Biochemist: What is the target, and where is the site?

Structural biologist: It is a lipocalin family protein from a Kofleriaceae bacterium, possibly just one domain. The site spans several strands, nearby phenylalanine-bearing loops and a short helical stretch. Every structure and outcome here is a model's prediction, untested by experiment.

Biochemist: The target sequence is MSRLVRFAVAAALTPLALTAAACGDDPSPLLGVWQVTAHTANPAGCDAEGPAVAEPPFIKFIEGEFFGQEFVERVDCTSATMCDEGGNLFGELYTEDIPNGLRSSIYASSGDSTACVLSGSRADATIVNGVLRIEKRSYASGTLAGVTCEPETAEAMLATLPCVELEVTTGTKVD

The starting 72-residue minibinder is MDYKDYFISEYKVIYVKGRLIARALVRNPDDESDPSILNVMLPKITSDSDKERLERYAKNKLEEYKSFFERR

Folding the sequences together gives this model.
């Protein structure tokens, strides 16, 4: 992390300001290209990492803006220089600060108050000692009755829902 | 059960109490008269100036979670 150079670059871009979409002005340490070193998935639960699964060889985090909300978007890459374009929004959108990184969260409900399935996922992208680690946990209830079947219920209850899948990606920065 | 064949017959993005929700009707092709309602809460967004991108994102997330719920 360059303390003064990063800060000075951000400040200099502010006076150049009349480019209102200054999406690179506040760089997250996540931004840039990472070589994927491992990718595992455990579809039977979250107590352990699962077996290795297919992965893109590289991923890229791109800073973007969507309806005035800044975010970091993950896109897949076939090489260090050949990446999907940002803004197509197929990737995870990271909007929440966590220690050493960012979180992407989604909440969902299916059914109605008599037969409702609540679910959600959290993908935590962190950097510790220069190593990227993305842990995506998926949560789902069984069929519930007597609940308000809306995504906000899933958000409120997420910690009590069974964790049903853990996906882990690790990587090293390409520079 | 063969719910891998279930499909989204219609969807929309709605704004409810400061949250954007993608809402879809998911139908069994063998009995389309009783759809299930799928809701996916999208990231918190303060503007709707790019509706095409929002709807594409919403469609992708609805399809992702339709497949997840079909397994459950």
């Amino acid at each position: 992390m360059s303390r003064l150079v990063r800060f000075a670059v951000a400040a200099a871009l502010t006076p150049l300001a009349l480019t209102a979409a200054a999406c690179g002005d506040d760089p997250s340490p996540l931004l840039g290209v990472w070589q994927v070193t491992a990718h595992t998935a455990n579809p039977a639960g979250c107590d352990a990492e699962g077996p290795a699964v297919a992965e893109p060889p590289f991923i890229k985090f791109i800073e973007g803006e969507f309806f005035g909300q800044e975010f970091v978007e993950r896109v897949d890459c076939t090489s260090a220089t050949m990446c999907d374009e940002g803004g197509n929004l197929f990737g995870e959108l990271y909007t929440e600060d966590i220690p050493n990184g960012l979180r992407s969260s989604i909440y969902a409900s299916s059914g109605d108050s008599t037969a409702c399935v609540l679910s959600g996922s959290r993908a935590d992208a962190t950097i510790v000692n220069g190593v990227l680690r993305i842990e995506k946990r998926s949560y789902a209830s069984g069929t519930l009755a007597g609940v308000t079947c809306e995504p906000e219920t899933a958000e409120a209850m997420l910690a009590t829902l069974p964790c049903v899948e853990l996906e882990v990606t690790t990587g090293t920065k390409v520079d | 059960m063969d719910y891998k064949d279930y499909f989204i017959s219609e969807y929309k993005v709605i704004y409810v109490k400061g949250r954007l929700i993608a809402r879809a009707l998911v139908r069994n092709p063998d009995d389309e008269s009783d759809p299930s309602i799928l809701n996916v809460m999208l990231p918190k967004i303060t503007s709707d100036s790019d509706k095409e991108r929002l709807e594409r994102y919403a469609k992708n997330k609805l399809e992702e979670y339709k497949s997840f719920f079909e397994r459950r």

How do they meet?

Structural biologist: The binder's third strand pairs with the target backbone at Y107, S109 and G111, while its helix lies across the sheet and reaches the loops.

Biochemist: What does Y65L do in that helix?

Structural biologist: It is disfavored by the calculation. The binder's Y65 rests against target I106 and A108 and hydrogen-bonds to S121. Leucine keeps the nonpolar contacts but cannot make that bond, which may explain the loss.

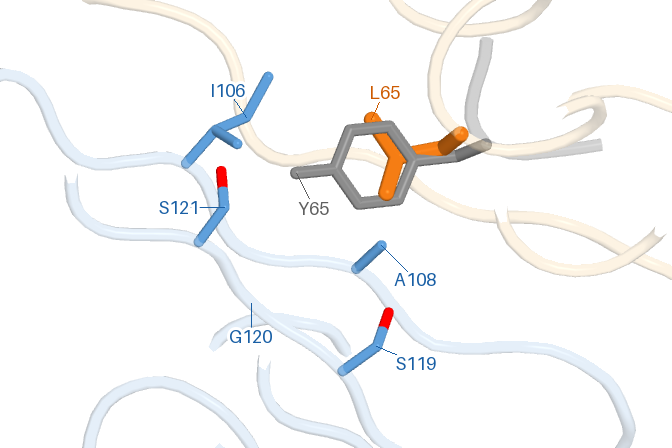
Y65L beside target I106, A108 and S121, with the old side chain gray, the new one orange and target residues blue. These views use one predicted model apiece and draw its polar contacts as dashes; the discussion ignores those that don't recur across predictions.

Biochemist: And M41R, in the third strand?

Structural biologist: A large predicted loss. Methionine pairs with the backbone of target Y107 and lies against that residue, P151, E152 and E155. Arginine yields no reliable binding arrangement. Despite the nearby glutamates, the spot probably needs a nonpolar chain.

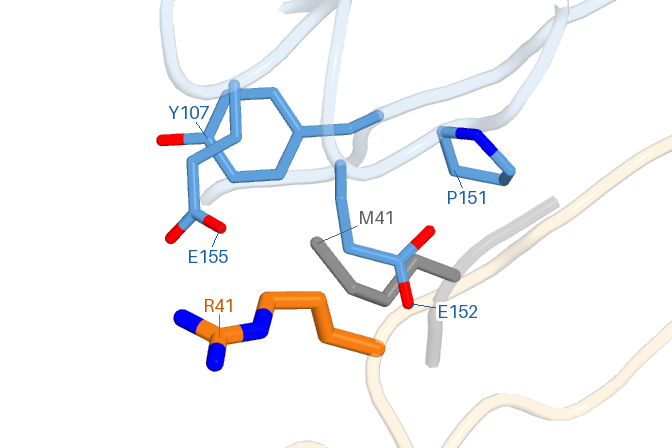
M41R overlaid on the parent's pose, near target Y107, P151, E152 and E155.

Biochemist: What about F69L, late in the helix?

Structural biologist: That design scores above the parent and takes its place. Phenylalanine covers target A108, S109, S110, V117 and S119, whereas leucine only grazes S110 and V117. Binder Y3 gains a hydrogen bond to target S110, and binder F68 trades target S119 for E165. Perhaps the smaller side chain lets its neighbors settle better.

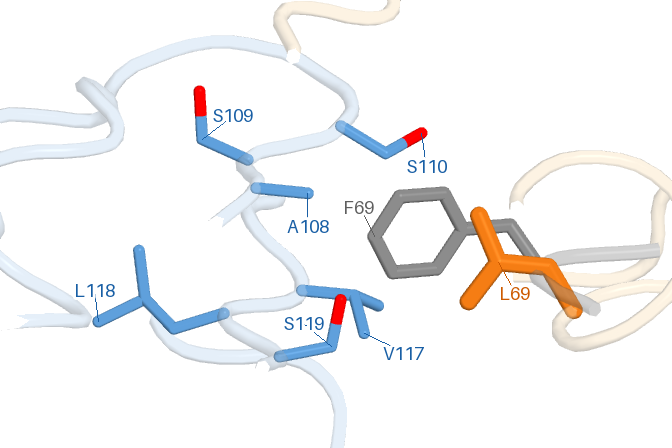
F69L beside target A108, S109, S110, V117 and S119.

Biochemist: With L69 in place, how does V40A fare?

Structural biologist: It is expected to hurt. Either residue at this third-strand position only brushes target I106, Y107, A108 and P151. New contacts appear elsewhere, but binder Y65 loses its hold on target I106 and S121. Valine may support both the strand and the helix beside it.

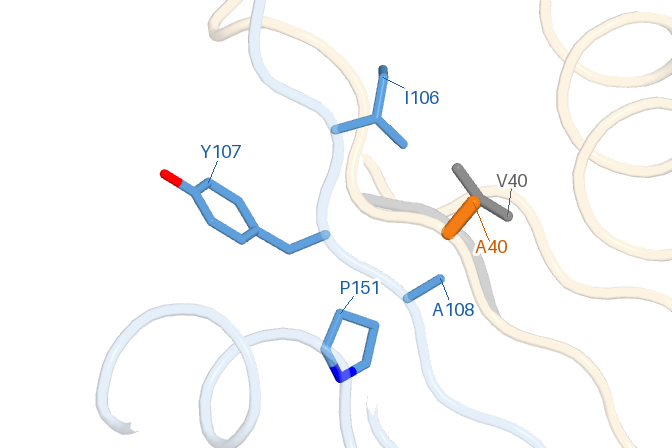
V40A near target I106, Y107, A108 and P151.

Biochemist: And D50Q, in the loop before the helix?

Structural biologist: It scores below the parent. Aspartate hardly reaches target F67, while glutamine meets F66. Binder R53 gains a salt bridge to target E73, but binder N60 leaves target F90. That exchange doesn't clearly explain the result.

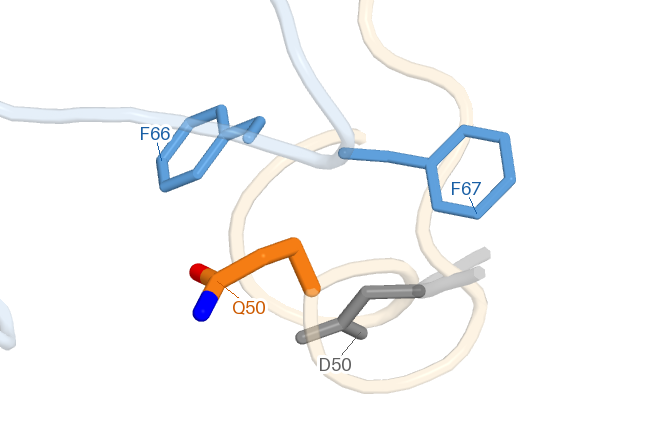
D50Q near target F66 and F67.

Biochemist: What happens with V40I?

Structural biologist: The calculation strongly disfavors it. Valine's light contact with the target gives way to a complex that cannot be modelled with confidence. Since alanine also loses, I infer a tight size requirement here.

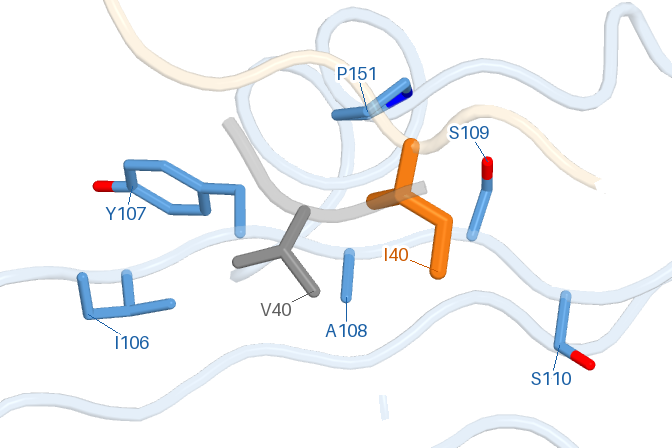
V40I overlaid on the parent's pose, near target I106, Y107, A108 and P151.

Biochemist: How about L38Q, on the same strand?

Structural biologist: It scores far below the parent. Leucine only skims target S109 and S110, yet with glutamine the binder's placement becomes uncertain. Those slight contacts explain little; leucine may supply nonpolar packing that steadies the pairing strand.

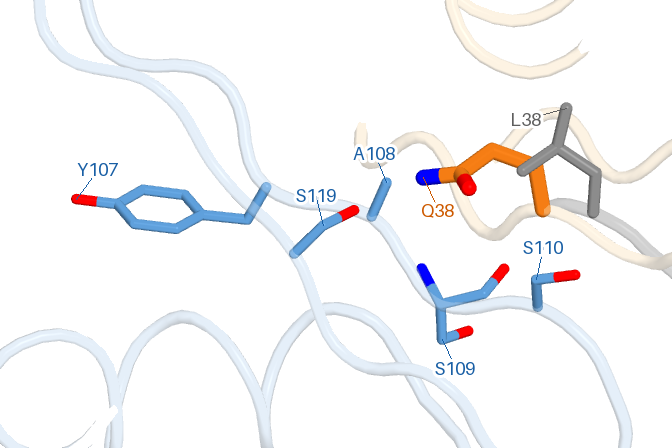
L38Q overlaid on the parent's pose, near target S109 and S110.

Biochemist: What does N60Q do in the helix?

Structural biologist: It brings a large predicted gain, and this design becomes the parent. Asparagine contacts target F90. Glutamine, one methylene longer, also reaches L89 and hydrogen-bonds to the F90 backbone. Binder R53, R56 and Y57 gather around F90 too. That closer hold on the loop seems to outweigh losing the salt bridge from binder E64 to target K136 and some binder Y65 contacts.

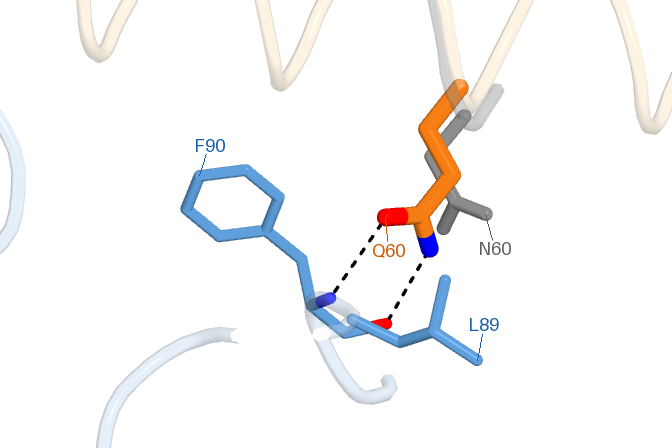
N60Q beside target L89 and F90.

Biochemist: Building on L69 and Q60, what about R53F?

Structural biologist: A predicted loss. Arginine and phenylalanine at this helix position both lie against target F66 and F90, so the contacts don't explain it. Arginine may simply suit a partly exposed position better.

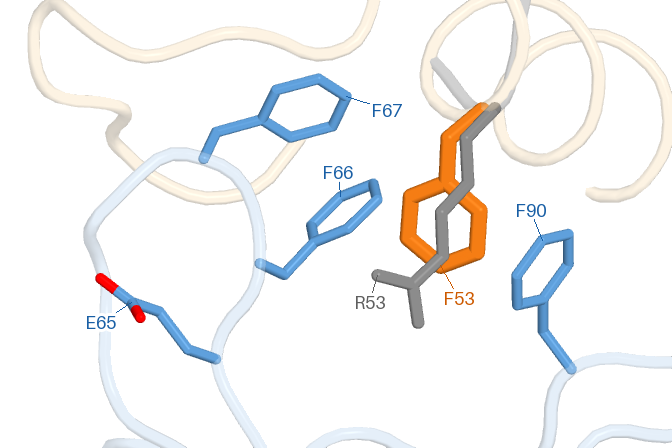
R53F beside target F66 and F90.

Biochemist: And P43V, just past the third strand?

Structural biologist: It is expected to hurt badly. Proline makes only glancing contact with target L93, but the valine design has no dependable docking. Proline's rigid ring may set the course of this loop.

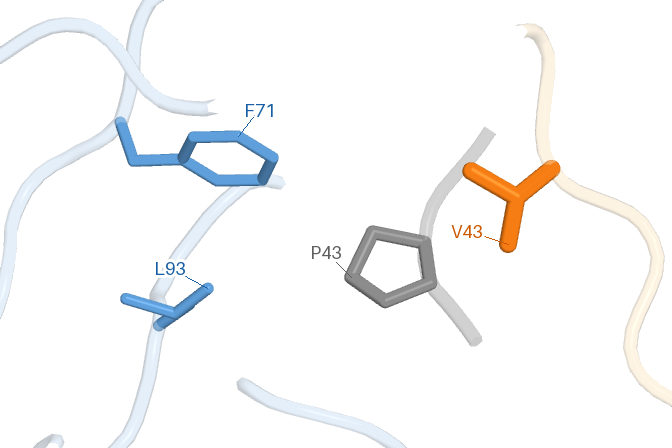
P43V overlaid on the parent's pose, near target F71 and L93.

Biochemist: How does Y57H fare in the helix?

Structural biologist: It falls far below the parent in the calculation. Tyrosine nestles against target F66, F90 and L93; with histidine, no convincing complex emerges. A smaller, more polar ring probably fills that hydrophobic patch poorly.

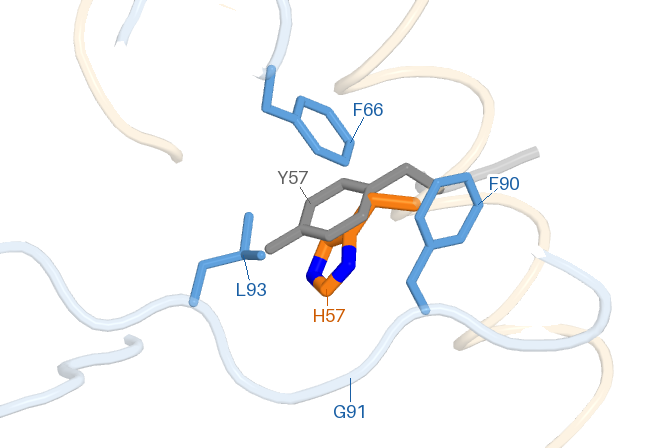
Y57H overlaid on the parent's pose, near target F66, F90 and L93.

Biochemist: What about I21S, in the second strand?

Structural biologist: The predicted loss is large. Isoleucine leans on target P151, and serine leaves the binding mode unresolved. A small polar residue presumably cannot cover the proline's nonpolar ring.

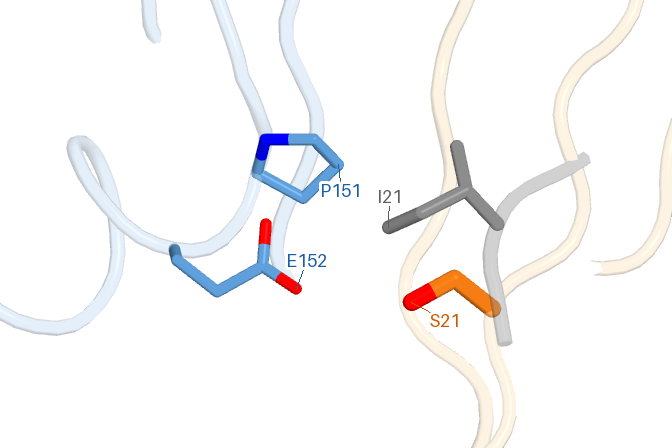
I21S near target P151 and E152.

Biochemist: And N39Q, in the third strand?

Structural biologist: It is strongly disfavored by the calculation. Asparagine pairs backbone to backbone with target S109, makes a further hydrogen bond to it and touches P151. The glutamine design cannot be placed reliably. The extra methylene that suits position 60 may overshoot here.

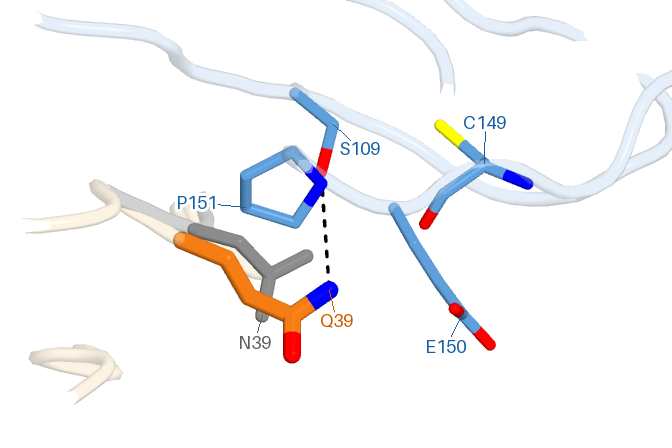
N39Q near target S109, C149, E150 and P151.

Biochemist: What does Y57K do?

Structural biologist: It is expected to hurt a great deal. Tyrosine's contacts with target F66, F90 and L93 give way to an uncertain arrangement. Together with histidine, lysine suggests that this patch wants a broad, largely nonpolar ring.

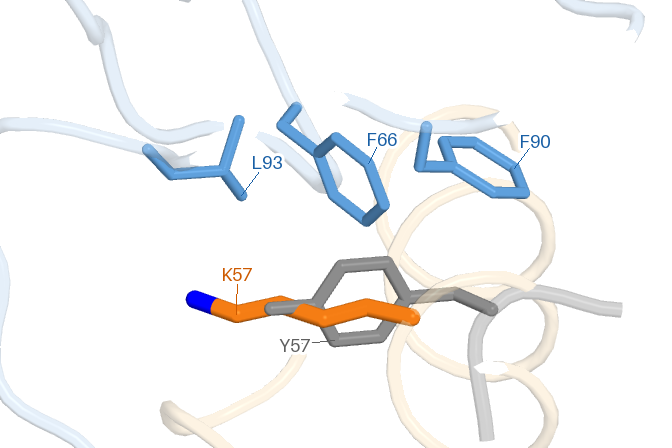
Y57K overlaid on the parent's pose, near target F66, F90 and L93.

Biochemist: And Q60S?

Structural biologist: It scores below the parent. Serine still touches target F90, but loses L89 and the backbone hydrogen bond, and binder R53 slips off F90. Like asparagine, it seems too short.

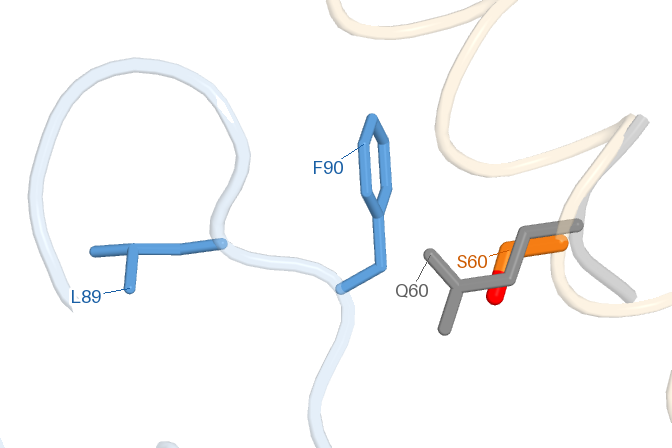
Q60S beside target L89 and F90.

Biochemist: Which design is best overall?

Structural biologist: N60Q+F69L, which scores far above the start and has a confidently predicted interface. Its sequence is MDYKDYFISEYKVIYVKGRLIARALVRNPDDESDPSILNVMLPKITSDSDKERLERYAKQKLEEYKSFLERR

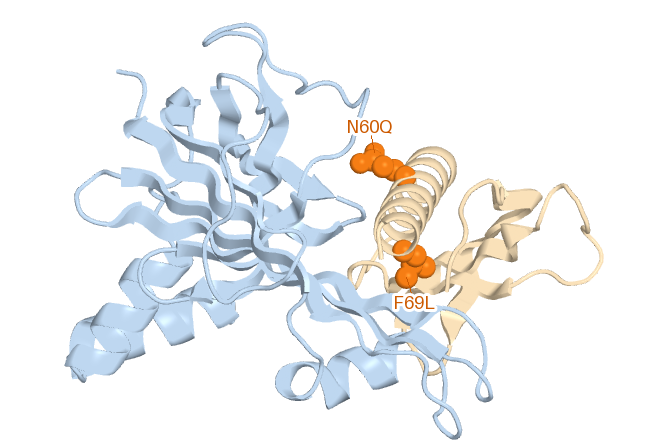
The final complex, with the target pale blue, the binder pale orange and side chains that differ from the start as orange spheres.

Biochemist: So what does this target want from a binder?

Structural biologist: The predictions favor a strand paired with target Y107, S109 and G111, with asparagine at binder position 39 and nonpolar I21 and M41 against target P151. Binder L38, V40 and P43 appear to matter despite modest contact.

On the helix, they favor tyrosine at 57 for target F66, F90 and L93, glutamine at 60 to reach the F90 backbone, and a hydrogen-bonding tyrosine at 65, which in the best design meets target S119. Leucine is preferred to phenylalanine at 69, arginine to phenylalanine at 53, and aspartate to glutamine at 50.

They argue against charged or more polar replacements at binder positions 21, 38, 41 and 57, resizing 40, lengthening 39, shortening 60 and giving up the proline at 43.